A protein surface that mixes nonpolar, charged and neutral polar side chains across strands and helices poses a chemical problem: a binder must displace water without leaving the polar groups it covers unpaired. Here that surface belongs to the U6 snRNA-associated Sm-like protein LSm1 from Rhabditida, and the binder is a nanobody. All structures and binding effects described are computed; none has been measured.

Target sequence: MELPDPYLAGAVSLLESLGKKVIVQLRDSRTLIGILSSIDQFGNLVLDETIERIHVDKCYGDIPRGVFLIRGENVVLTGEIDETKKVDLKEVDVTEILNMQQEKIEEKKAEIERRVKILADKGYNISEEKMRYSELLLEDIY

Starting nanobody: QVQLVESGGGLVQAGGSLRLSCAASGSISGANLVGWYRQAPGKQRELVAAILSDGSITYADSVKGRFTLSRDNAKNTVYLQMNSLKPEDTAVYYCNVYDRGSYWGQGTQVTVSS

Structure prediction before any mutation:
Amino acid sequence: MELPDPYLAGAVSLLESLGKKVIVQLRDSRTLIGILSSIDQFGNLVLDETIERIHVDKCYGDIPRGVFLIRGENVVLTGEIDETKKVDLKEVDVTEILNMQQEKIEEKKAEIERRVKILADKGYNISEEKMRYSELLLEDIY
Amino acid sequence: QVQLVESGGGLVQAGGSLRLSCAASGSISGANLVGWYRQAPGKQRELVAAILSDGSITYADSVKGRFTLSRDNAKNTVYLQMNSLKPEDTAVYYCNVYDRGSYWGQGTQVTVSS
């Protein structure tokens, strides 16, 4: 859940981070790590050797993405990675982290269904899909 | 929005083979993840195999060497070739496409008898 300490060290000028390994937090809660190869005048980023890091509880796993274009409007936070700092998280393989993520999604889906049922009993007309969309896209960092 | 339809499930004896197909209503060539999950009775849904966005394929340890995942982008179809089937492979198999959200099929039952 928690972002690495280097991410929380504060913002740095993106121009000074060109060619360096950076971490990018997106609006949909995805975490990308890659080498910052370009920045345009609108804040759009290109990362090389990009991974998507999925965090579940105290574990994380990385999915390769390669060259990745990030529209500046989707960026919430950026920071440089200090690889000399140890994080208190356990790395697991892709299969394990995807299974853990699916478990969390199913837990959240069950909670959404329960909340929709409660609201429906009170006379509200809220679709399960709209609640799920809101939960998944606007969920805060852990 | 993508609709997914699985087929190819059924009853098979241990040691046998099945080929599952998942037809998508739209293009899946750009999806972040395309693959198969399965859920046995009383267990959590688990990943079986997936093609990741860089084209690499990951398999669950329990199926490595026995199952082969492939896709045909022209037909928007994903295949799971399952060989050397075991009773432990008995489950409902779900096709999954992850783009900005997850799309699931309704599932296809695979039953492996001893």

Residues are numbered sequentially along each chain, not by an antibody scheme. The starting design, which has no reliably modelled placement on the target, is the first running best.

Would the Y59R mutant be predicted to bind better or worse than the running best?

Result: Neither; the prediction is about the same. The new arginine in the binder's CDR2 loop only grazes target T95, apparently too little to matter. Y59 stays.

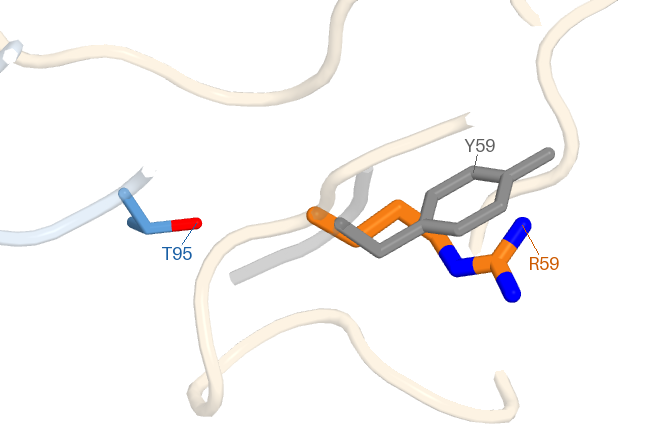
Y59R near target T95, with the old side chain gray, the new one orange and target residues blue. Dashes in these pictures mark polar contacts in a single prediction; only those that persist from model to model count as bonds in the text.

Does the mutant combining L52I, S53R and S56T outperform the running best in modelled binding?

Result: No, it underperforms. These mutations give CDR2 two beta-branched side chains and a positive charge, but the complex remains uncertain, so contacts cannot explain the decline.

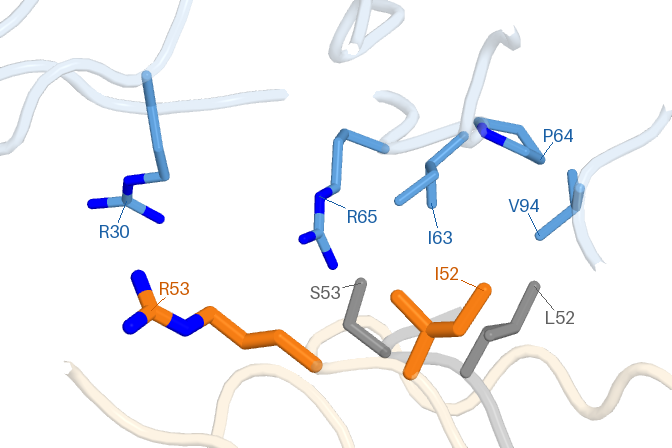
L52I and S53R with target R30, I63, P64, R65 and V94.

What is the predicted effect of L52V on complex formation?

Result: Complex formation is predicted to be disfavored. Valine shortens this nonpolar CDR2 side chain, and neither version docks convincingly enough to show why that hurts.

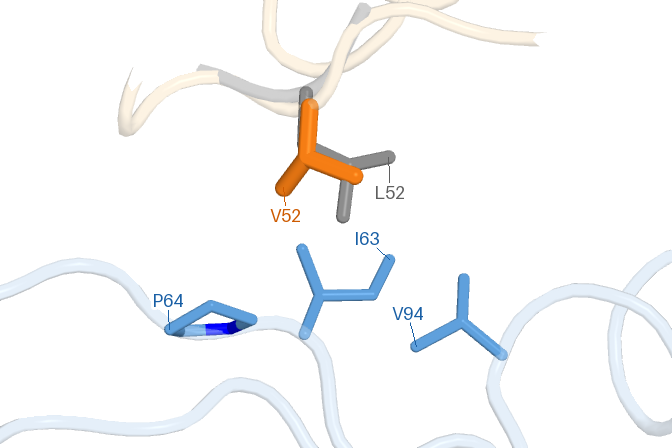
L52V beside target I63, P64 and V94.

Should I expect N32F to boost binding?

Result: No, expect a decline. A small CDR1 amide becomes a bulky nonpolar ring, again with no trustworthy contacts to interpret. The starting design remains the running best.

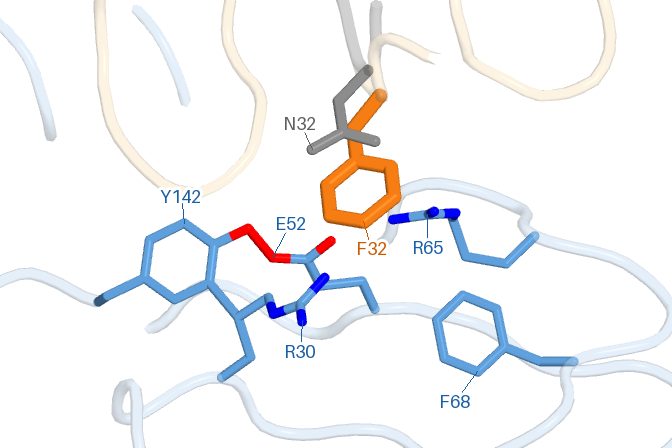
N32F among target R30, E52, R65, F68 and Y142.

True or false: relative to the running best, L52F is predicted to favor binding?

Result: True, by a large margin. The previously unsettled binder now has a defined position, with its CDR2 F52 against target I63 and P64 on a strand and V94 and L98 on a helix. The broad ring probably bridges this nonpolar patch in a way that leucine, isoleucine and valine cannot. L52F is carried forward.

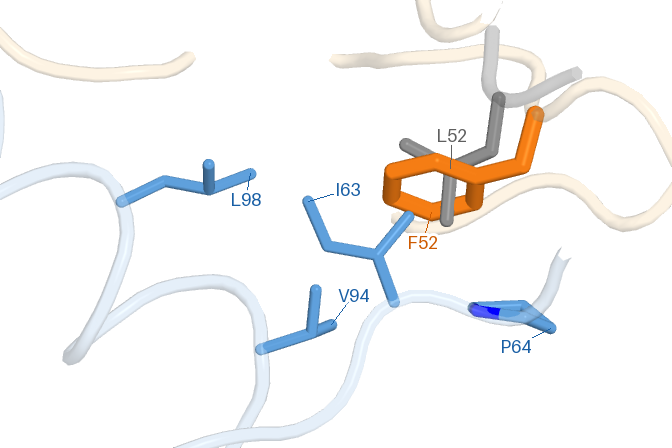
L52F with target I63, P64, V94 and L98.

Does D54S give better predicted affinity than the running best has?

Result: No, poorer predicted affinity. In CDR2, aspartate and serine both rest against target P64 and R65, and binder Q44 gains contact with target E103. Losing a negative charge near R65 may be costly in this background, though the contacts do not establish that.

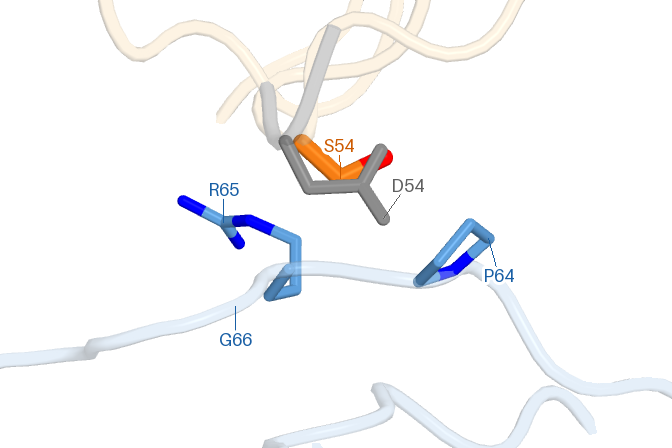
D54S beside target P64, R65 and G66.

Would the mutant with S53I, D54E and Y59D be expected to bind better or worse?

Result: Neither; expected binding is about equal, and these CDR2 mutations are dropped. Binder I53 replaces serine's hydrogen bond to target R65 with packing, E54 adds target G66 to the P64 and R65 contacts, and D59 skims target T95 as tyrosine does. New hydrogen bonds from binder T58 and Y98 to target T95 and E52, respectively, may offset the lost one.

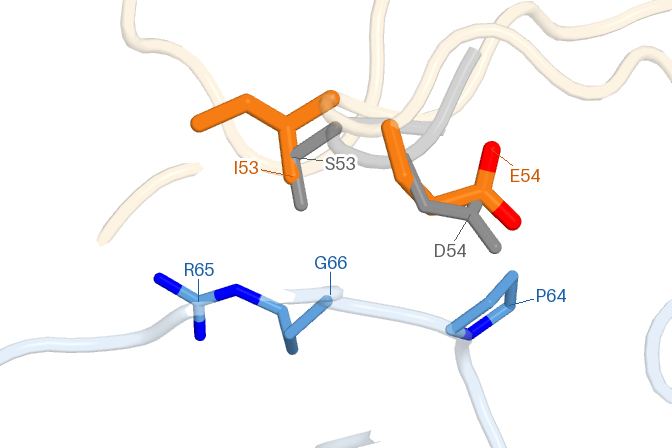
D54E and S53I with target P64, R65 and G66.

Does the T58H mutant outperform the running best in predicted binding?

Result: No, they perform alike, so T58 stays. The CDR2 histidine keeps threonine's contact with target V94 and adds a hydrogen bond to target T95. Meanwhile, binder S53 loses its hydrogen bond to target R65, and that of binder N32 gives way to a backbone one. The changes plausibly cancel.

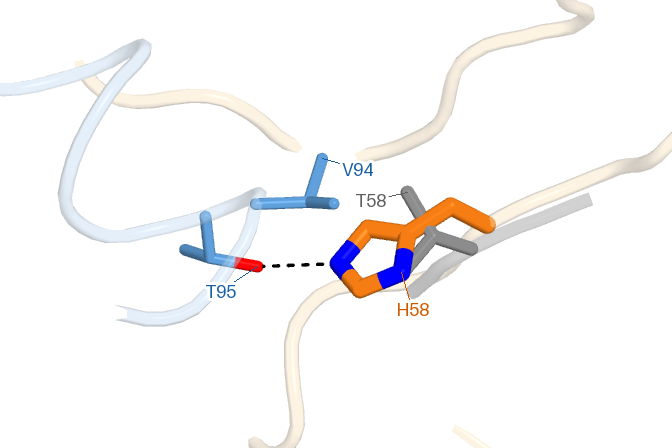
T58H beside target V94 and T95.

What do you predict for complex formation with F52V, Y59F and Y98E together?

Result: It is predicted to be strongly disfavored. The binder no longer has a dependable placement. Removing its F52 ring from the nonpolar patch is a likely cause, since binder Y59 and Y98 (in CDR3) only brush target T95 and E52 beforehand, but the three effects cannot be separated.

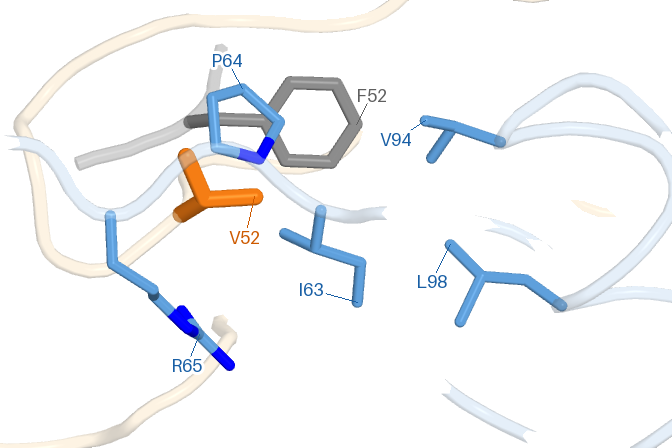
F52V with target I63, P64, R65, V94 and L98.

Should I expect stronger binding from L33N?

Result: Yes, a boost is predicted. Leucine in CDR1 lies against target L98, whereas asparagine hardly reaches it. Binder L47 now meets that leucine, binder Y98 meets target Q101, and binder S102 hydrogen-bonds to target Q102, although binder N32 loses a hydrogen bond to target R65. The benefit may come from this wider resettling. L33N joins the running best.

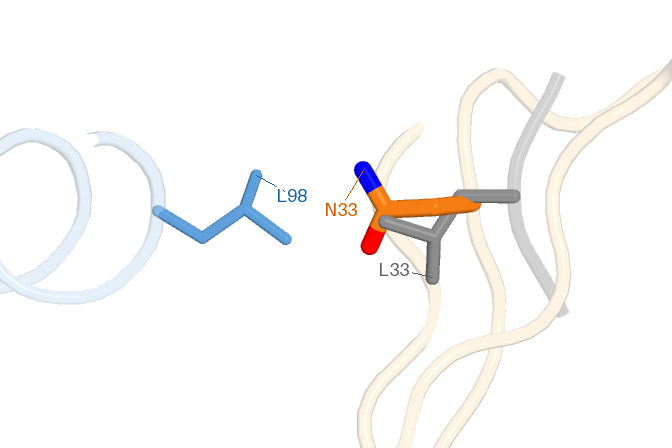
L33N near target L98.

True or false: N32H would favor binding in the model?

Result: False; it strongly disfavors modelled binding. The CDR1 asparagine hydrogen-bonds to target E52 and leans on target R65. Histidine exchanges both for contact with target R30, and binder S53 loses its hydrogen bond to R65. As with phenylalanine, a ring seems ill suited to this charged region.

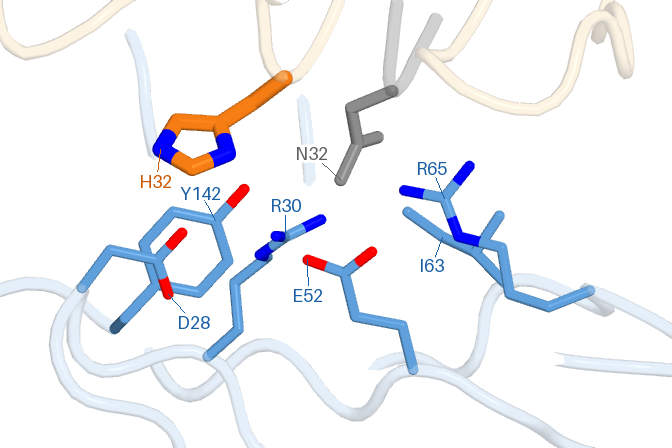
N32H among target D28, R30, E52, I63, R65 and Y142.

Does Y98N improve on the running best's computed affinity?

Result: No, computed affinity is far poorer. The CDR3 tyrosine nestles against target Q101, I105 and Y142, while asparagine, presumably too short, holds no lasting contact. Binder T58 also leaves target V94, and binder S102 loses its hydrogen bond to target Q102. A new contact between binder Q44 and target E103 does not compensate.

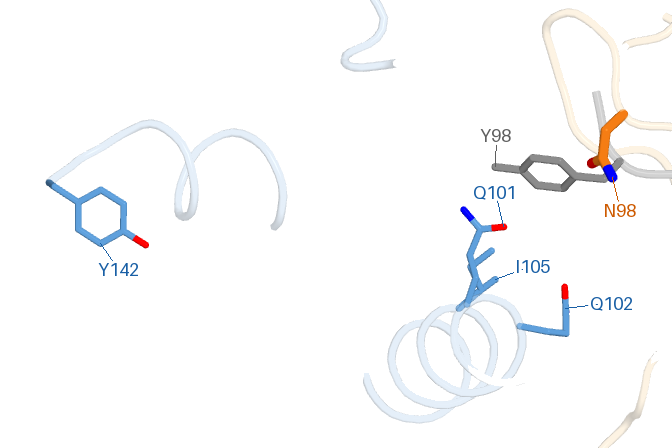
Y98N with target Q101, Q102, I105 and Y142.

Would the mutant carrying N32D, D54S and T58H be predicted to bind better or worse?

Result: The prediction is better, and all three are kept. Binder D32 trades asparagine's contacts for a salt bridge with target R30 and a backbone hydrogen bond to target R65. Binder S54 hydrogen-bonds to the backbone of target P64, which aspartate merely touches, and contacts R65. Binder H58 retains target V94 and again bonds to T95. Elsewhere, binder N33 gains a hydrogen bond to target R65, while binder Y98 leaves target Q101.

The salt bridge is an attractive explanation, but N32D is not tested alone. Singly, in an earlier background, D54S hurts and T58H is neutral, so context may matter too.

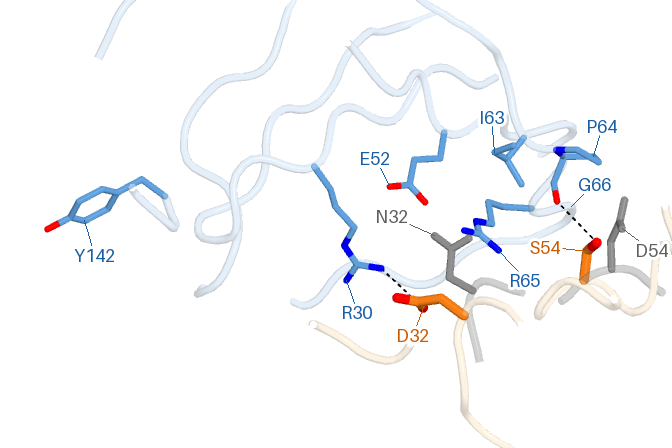
N32D and D54S with target residues including R30, E52, P64 and R65.

Is the S54F mutant predicted to outperform the running best at binding?

Result: No, it underperforms. Phenylalanine cannot make serine's hydrogen bond to the target P64 backbone and has only glancing contact with target R65. These losses seem to outweigh a new salt bridge between binder R45 and target E106.

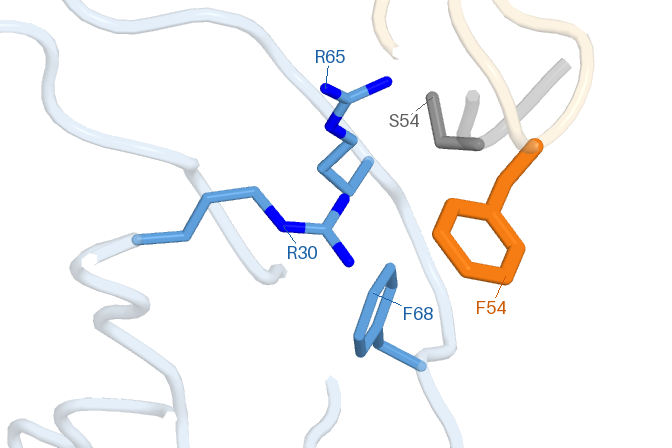
S54F near target R30, R65 and F68, with the old binder laid onto the new pose.

How is H58W predicted to affect complex formation?

Result: Complex formation is predicted to be disfavored. The binder docks differently, with W58 against target V46 and V67 instead of histidine's partners V94 and T95. The larger ring may not fit the original arrangement.

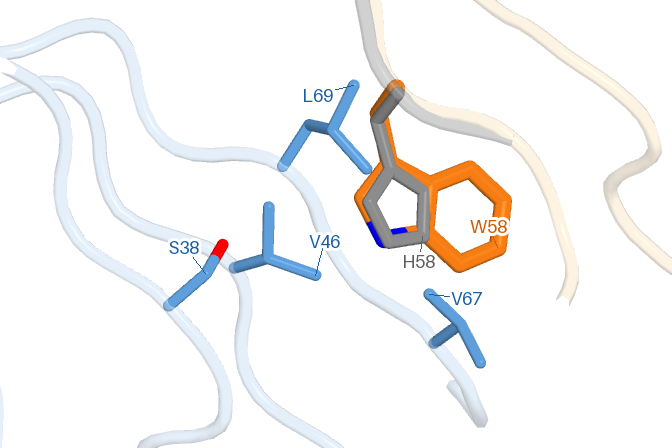
H58W near target S38, V46, V67 and L69, with the old binder laid onto the new pose.

The best design overall carries N32D, L33N, L52F, D54S and T58H. Its interface is confidently modelled, and its predicted binding is far better than the starting design's.

Final nanobody: QVQLVESGGGLVQAGGSLRLSCAASGSISGADNVGWYRQAPGKQRELVAAIFSSGSIHYADSVKGRFTLSRDNAKNTVYLQMNSLKPEDTAVYYCNVYDRGSYWGQGTQVTVSS

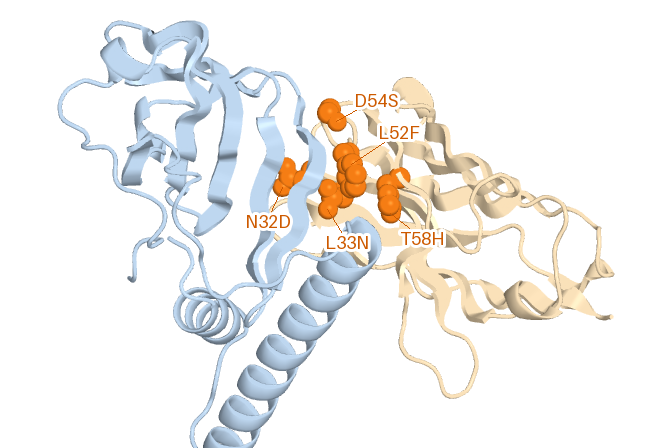
The whole final complex, with the target pale blue, the binder pale orange and side chains that differ from the start as orange spheres.

The predictions favor, most clearly, phenylalanine at binder position 52 to span target I63, P64, V94 and L98. Around it they favor compact polar binder residues: D32 paired with target R30, and N33, S53 and S54 hydrogen-bonding around target P64 and R65. Binder H58 engages target V94 and T95, though it, D32 and S54 are supported only as a set. Along the target helix, binder L47 meets T95 and N99, while binder Y37, S102 and W104 gather around target Q102. Binder Y98 is worth keeping despite not being among the main final contacts. The predictions argue against smaller aliphatic residues at binder position 52, rings at 32, phenylalanine at 54, tryptophan at 58 and asparagine at 98.